Nanobody variants against a bacterial AraC family transcriptional regulator

Target, an AraC family transcriptional regulator: MEGSNTYRIREAIEQIIHHYDKPLRIEELAEVASMSVSSFHRNFKEVTAMSPLQFQKLLRLQEARRLLLSESADAADVAFRIGYERASQFSREYSRMFGSPPRADIKRLKENFHFE

Starting nanobody, numbered sequentially along the chain: QVQLQESGGGLVAAGGSLRLSCAASGNILIFYVLGWYRQAPGKERELVASIILNDLTNYADSVKGRFTISRDNAKNTVYLAMASLKPEDTAVYYCAASTNRRSLLNTDNPKSYGYWGQGTQVTVSS

The predicted pose of the binder on its target:
Amino acid sequence: MEGSNTYRIREAIEQIIHHYDKPLRIEELAEVASMSVSSFHRNFKEVTAMSPLQFQKLLRLQEARRLLLSESADAADVAFRIGYERASQFSREYSRMFGSPPRADIKRLKENFHFE
Amino acid sequence: QVQLQESGGGLVAAGGSLRLSCAASGNILIFYVLGWYRQAPGKERELVASIILNDLTNYADSVKGRFTISRDNAKNTVYLAMASLKPEDTAVYYCAASTNRRSLLNTDNPKSYGYWGQGTQVTVSS
Repeated sequence: MEGSNTYRIREAIEQIIHHYDKPLRIEELAEVASMSVSSFHRNFKEVTAMSPLQFQKLLRLQEARRLLLSESADAADVAFRIGYERASQFSREYSRMFGSPPRADIKRLKENFHFE
Repeated sequence: QVQLQESGGGLVAAGGSLRLSCAASGNILIFYVLGWYRQAPGKERELVASIILNDLTNYADSVKGRFTISRDNAKNTVYLAMASLKPEDTAVYYCAASTNRRSLLNTDNPKSYGYWGQGTQVTVSS
């Protein structure tokens, strides 16, 4: 019943998207999806190809990149806004995901802009 | 004020291939969702393909196995590779994008997208 489970996982995804900057509460997400915790993990990965924590991390880091590119915000300030407790952890995870530290990544991306 | 500009449309014989490009005037990494829509004469605009964060793709049933969405972040470009084209694929194809993370829930709803190109015509002759 892939379609039915997809619909139920969508509810949990909505909660993660809405509260992306707050700690995940897996039991609450499973409850929102009307599933056991074990079933929730399995179905979430089937639908999204990642764990709930990986999904939140991706969402946080993409939002951080968006803010840095759009708002010219300070990297340490962005880290705290998206829910990291330490700017150093943010920088490491950003680098792991995007291949460069935040400031270097943003500089390179802004320099590759073809329309100004 | 990111702008989207499609190219690569044209006339092609049935069974043929085309590759559409959508060039962004800004960095496409600000978008949560990038997609291709099409509108055939007398029909509503419909989702063809979408691509999100972890390169997770979604396709309309009518194009699965024939069309491929991809992106080149360094070139700020989204592509739609179209193969085994049919006359039914004749339409204006639009590039669309959203900076709203809620669009991840509604990738097939055109109201979820705040950025649209002007469209490029694809005509498939029988």

All structures and binding effects below were predicted by a model, and none was measured experimentally.

1. R101K changed a CDR3 arginine that touched target I17 and Y20, hydrogen-bonded to the I17 backbone and formed a salt bridge with E63. Predicted affinity stayed about the same, and the starting design remained the running best. K101 lay against target I17, Y20 and L59 without either polar bond, suggesting that those bonds added little.

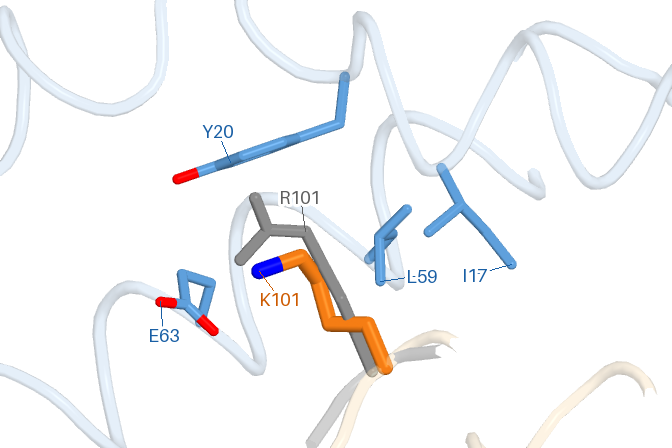
R101K beside target I17, Y20, L59 and E63, with the old side chain gray, the new one orange and target residues blue. Only one of the repeated predictions is pictured each time, with dashes for its possible hydrogen bonds; the discussion ignores those that don't recur across predictions.

2. L29F/L56E/R101K combined that lysine with changes to L29, which contacted target Q62, R65 and L109, and L56, which grazed target V47 and T48. Recognition was predicted to deteriorate. No reliable pose emerged, but since R101K alone was neutral, the other changes were the likelier cause.

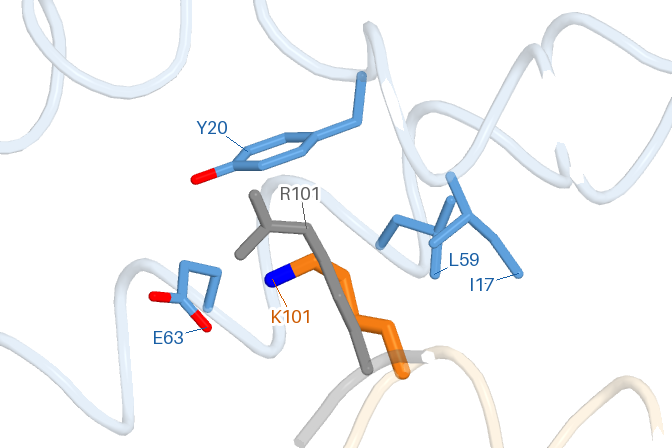
R101K near target I17, Y20, L59 and E63.

3. G26F/Y32K/R101V replaced G26, which brushed target F113; Y32, which met target L59 and Q62 and hydrogen-bonded to E63; and R101, on target I17 and Y20. Modelled binding diminished. The new contacts were uncertain, and no single change could be blamed.

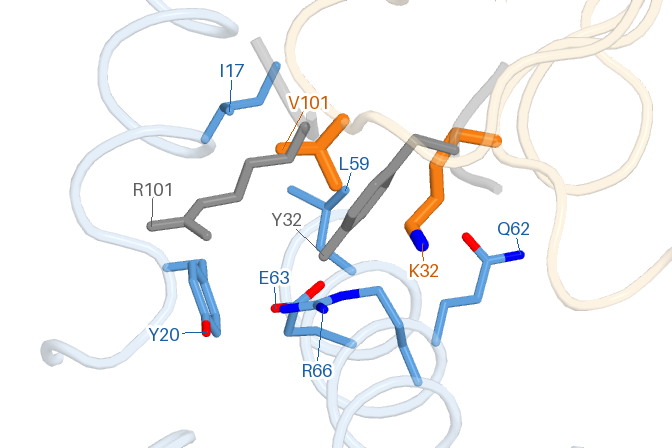
Y32K and R101V among target I17, Y20, L59, Q62, E63 and R66.

4. R101M removed the arginine that linked target I17, Y20 and E63. Carrying it, the binder improved in predicted binding and became the running best. M101 rested on target I17, Y20, L59 and E63, while binder Y32 lost its contact with L59. A flexible, uncharged chain probably suited this largely hydrophobic patch, where a charged group would pay to shed water.

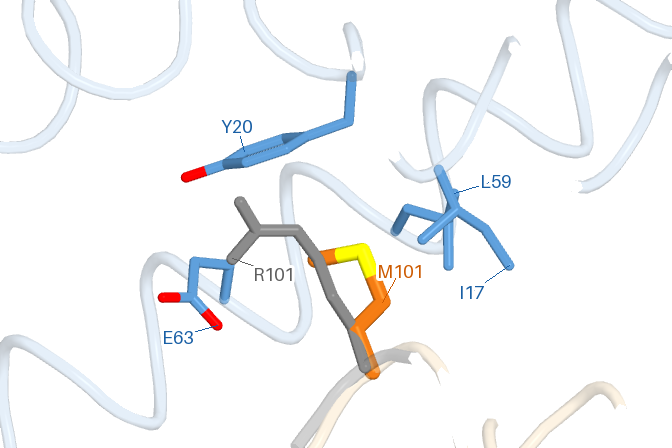
R101M with target I17, Y20, L59 and E63.

5. N27D altered a CDR1 asparagine lying against target L69 and F113. Following this change, the complex showed greatly impaired predicted binding. The binder could not be placed reliably; a negative charge beside those nonpolar residues was a plausible cause.

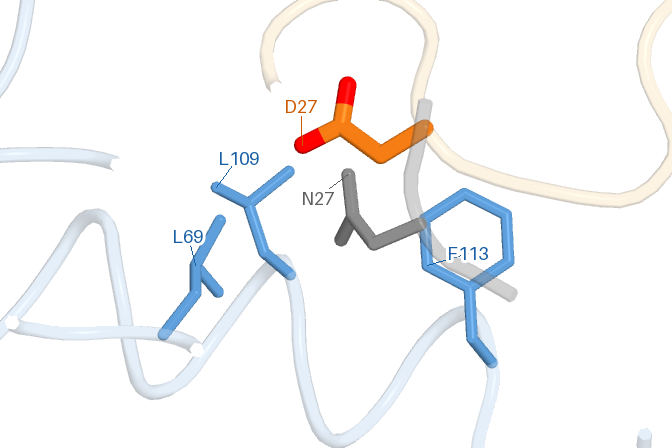
N27D beside target L69, L109 and F113.

6. I30Q/N54E/M101R changed I30, on target R66 and L69; N54, just reaching target L58; and M101, on the target patch around I17. It lowered predicted affinity sharply and left no dependable pose. Undoing the methionine gain probably contributed, though the other changes were not tested separately.

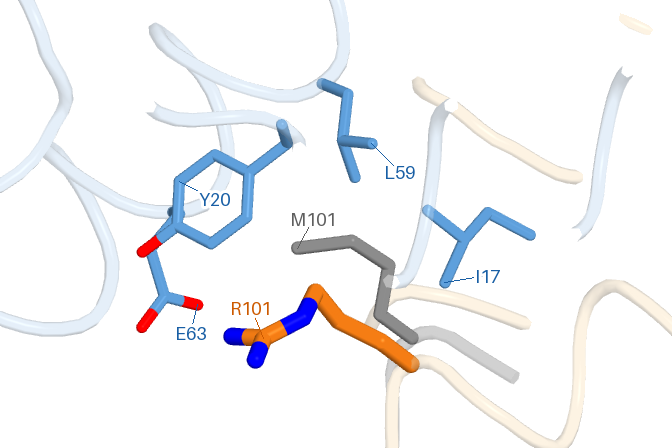
M101R near target I17, Y20, L59 and E63.

7. N27W/L56D/L105V replaced N27, on target L69 and F113; L56, grazing target M50; and L105, which lay along target R10, I13, E14 and I17 with a backbone hydrogen bond to R10. Recognition was expected to worsen. W27 added target L109 and K110 to its contacts, D56 stayed peripheral, and V105 kept only target I13. The tryptophan's wider reach evidently did not ensure a gain.

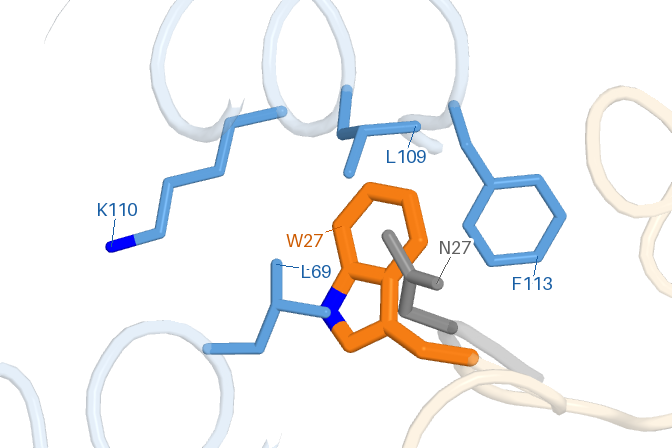
N27W with target L69, L109, K110 and F113.

8. Y32F removed the hydroxyl from a tyrosine that touched target Q62, E63 and R66 and hydrogen-bonded to the side chain and backbone of E63. The mutant's computed binding diminished, and its pose was unresolved. Those hydrogen bonds may have mattered in this particular background.

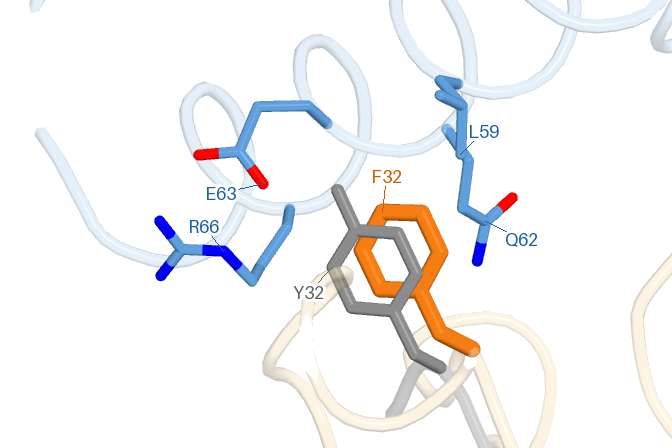
Y32F beside target L59, Q62, E63 and R66.

9. N27S/L29E/L105S changed N27, on target L69 and F113; L29, on target R65 and L109; and L105, along the target helix from R10 to I17. Relative to the running best, predicted binding improved, and all three changes were carried forward. E29 formed salt bridges with target R65 and R108 while keeping the L109 contact and a backbone hydrogen bond to Q62. S27 only brushed target L109, and S105 touched target E14. Charge pairing was the likeliest benefit, although it was not isolated.

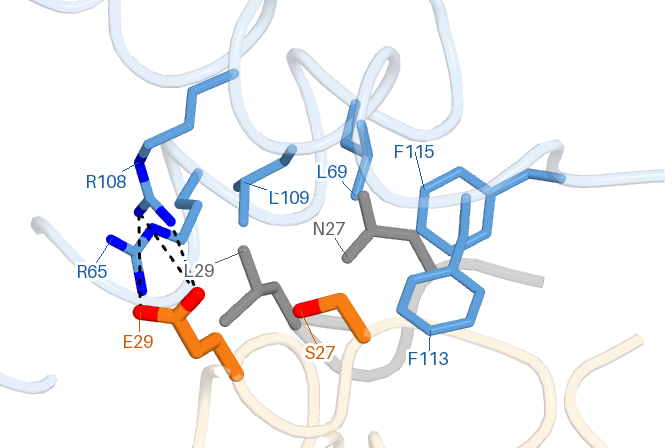
L29E and N27S among target R65, L69, R108, L109, F113 and F115.

10. L53Y/L56M/M101F replaced L53, on target L58 and Q62; L56, on target T48; and M101, on target I17, Y20 and E63. Afterwards, the complex showed much poorer modelled binding. No trustworthy pose was found, so crowding by the new rings remained a guess.

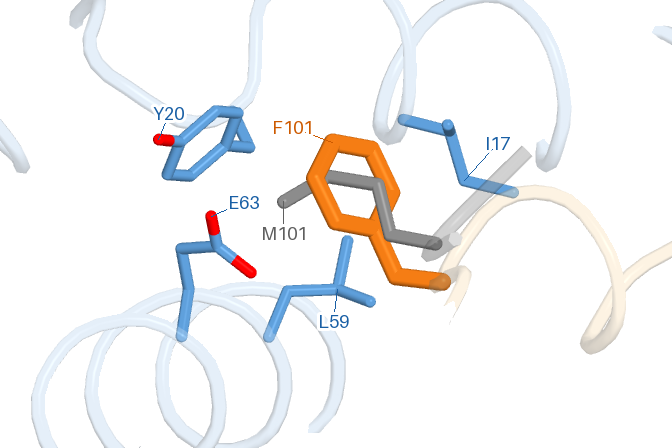
M101F near target I17, Y20, L59 and E63.

11. E29L/Y32F/S105L changed E29, paired with target R65 and R108; Y32, hydrogen-bonded to target E63; and S105, on target E14. Predicted affinity fell steeply. L29 lost the salt bridges and F32 the hydrogen bonds, while L105 regained target I13, I17 and the backbone bond to R10. The lost polar interactions apparently outweighed contacts gained there and elsewhere.

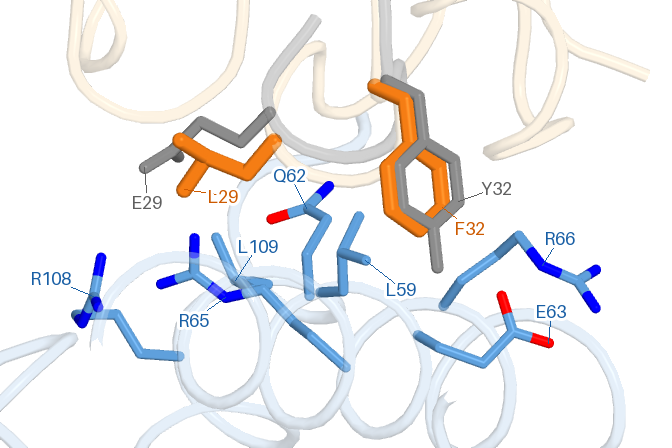
Y32F and E29L with target Q62, E63, R65, R108 and their neighbours.

12. E29A/L53I/R102P replaced E29, bridging target R65 and R108; L53, on target L58 and Q62; and R102, hydrogen-bonded to target H18. Recognition was predicted to deteriorate severely. The pose was uncertain, but alanine could not pair with the arginines, and proline may have distorted CDR3.

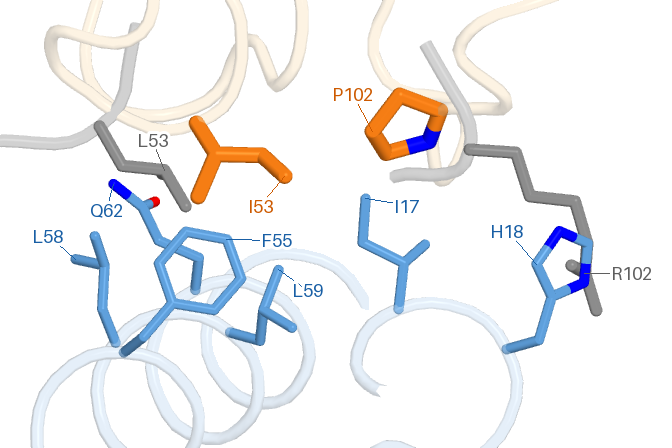
L53I and R102P among target I17, H18, F55, L58, L59 and Q62.

13. G26M/L53E/M101Q altered G26, grazing target F113; L53, against target L58 and Q62; and M101, against target I17, Y20 and E63. This mutant's modelled binding was greatly diminished, with no reliable placement. Polar groups at two largely nonpolar contacts may have been costly.

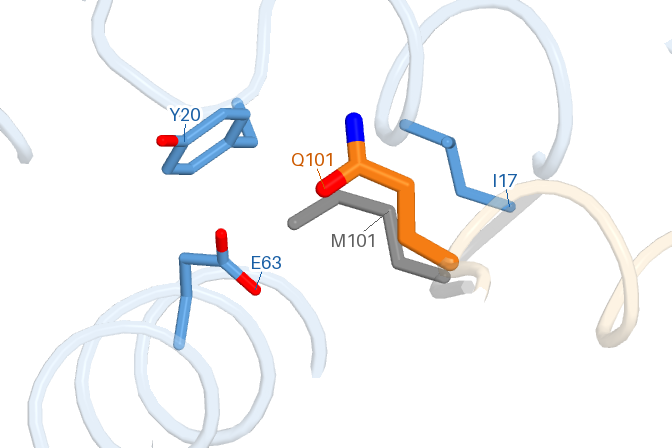
M101Q laid onto the earlier design's pose, with target I17, Y20 and E63.

14. Y32F/L53V/R102H changed Y32, hydrogen-bonded to target E63; L53, on target L58 and Q62; and R102, hydrogen-bonded to target H18. With these changes, the binder improved in predicted binding and became the running best. F32 stayed on target L59, Q62 and E63 without hydrogen bonds, and V53 kept the leucine's partners. H102 hydrogen-bonded to target E14 and touched I17, while binder L104 gained target F55 and binder S105 gained target I13. Since Y32F alone had hurt earlier, the accompanying changes may have compensated by reseating CDR3.

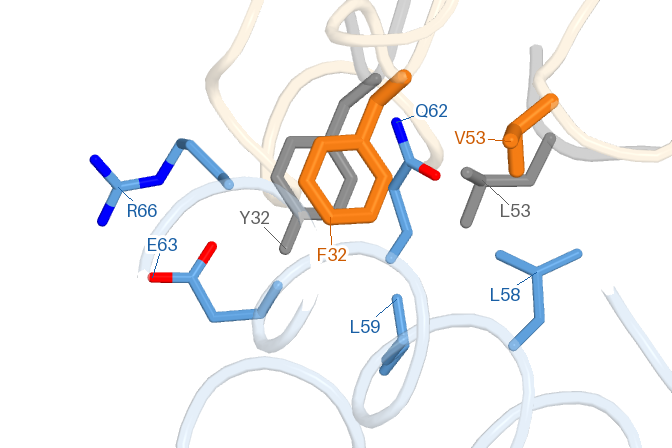
Y32F and L53V beside target L58, L59, Q62, E63 and R66.

15. M101P replaced the methionine spanning target I17, Y20, L59 and E63. Following the change, the complex showed weaker predicted binding. P101 retained only target I17 and L59, although binder S105 gained a backbone hydrogen bond to target R10. Proline was probably too short to cover the patch.

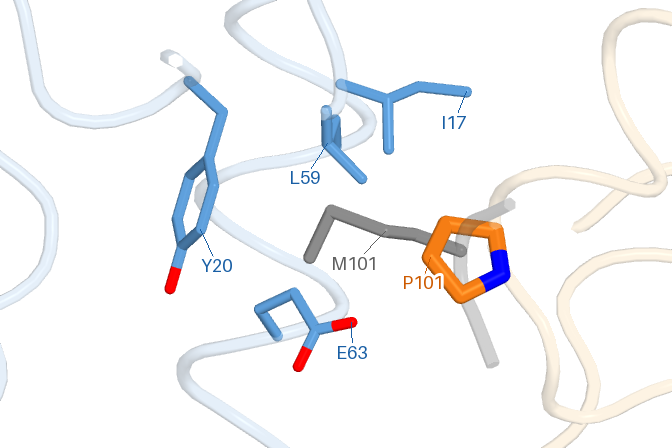
M101P with target I17, Y20, L59 and E63.

16. E29Q/V53T/M101I changed E29, paired with target R65 and R108; V53, on target L58 and Q62; and M101, on the target patch around I17. It lowered computed affinity greatly, and the new contacts could not be established. Losing the charge at binder position 29 fitted the results with leucine and alanine, though each came with other changes.

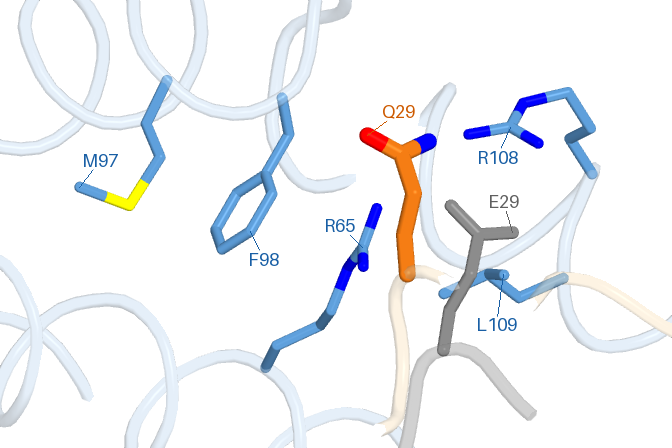
E29Q near target R65, M97, F98, R108 and L109.

17. T107P altered a CDR3 threonine with no consistent target contact. Recognition was predicted to continue essentially unaltered, and the change was not kept. P107 grazed target R10, and binder S105 gained a backbone hydrogen bond to that arginine, apparently to little effect.

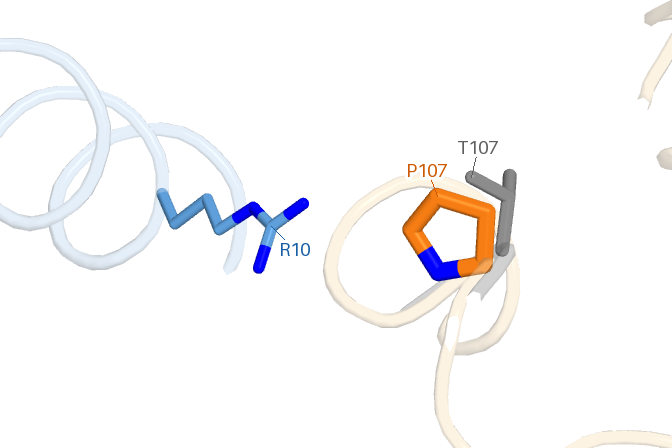
T107P beside target R10.

The best design overall was mutant 14, carrying N27S/L29E/Y32F/L53V/R101M/R102H/L105S. It was predicted to bind far better than the start, with moderate confidence in the modelled interface.

Final sequence: QVQLQESGGGLVAAGGSLRLSCAASGSIEIFFVLGWYRQAPGKERELVASIIVNDLTNYADSVKGRFTISRDNAKNTVYLAMASLKPEDTAVYYCAASTNMHSLSNTDNPKSYGYWGQGTQVTVSS

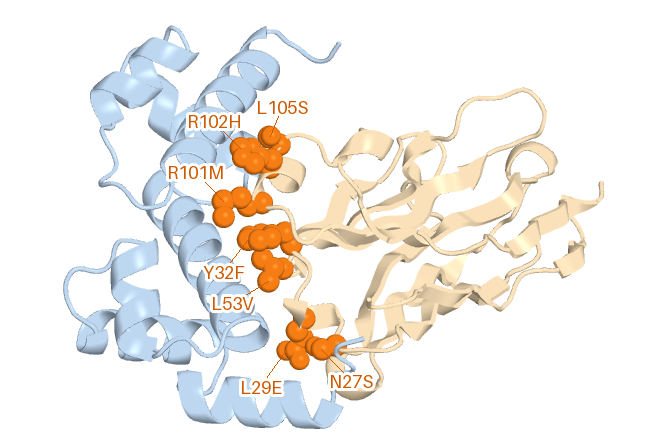
The whole final complex, with the target pale blue, the binder pale orange and side chains that differ from the start as orange spheres.

Against this target, the predictions favored a long, flexible, nonpolar side chain at binder position 101, covering target I17, Y20 and L59; methionine there was the only gain traced to a single change. They also favored glutamate at binder position 29, facing target R65 and R108, alongside backbone hydrogen bonds from binder residues 29 to 31 to target Q62. The preferred combination had an aromatic ring at binder position 32, a compact aliphatic residue at 53 against target L58, and histidine at 102 bonded to target E14. Binder L104, S105 and D108 extended the interface to target F55, E14 and R10, respectively.

The predictions argued against aspartate at binder position 27, proline at 101, and removing the hydroxyl at 32 on its own. With less certainty, because the changes came in groups, they also disfavored losing the charge at 29 and placing polar or aromatic residues at 53.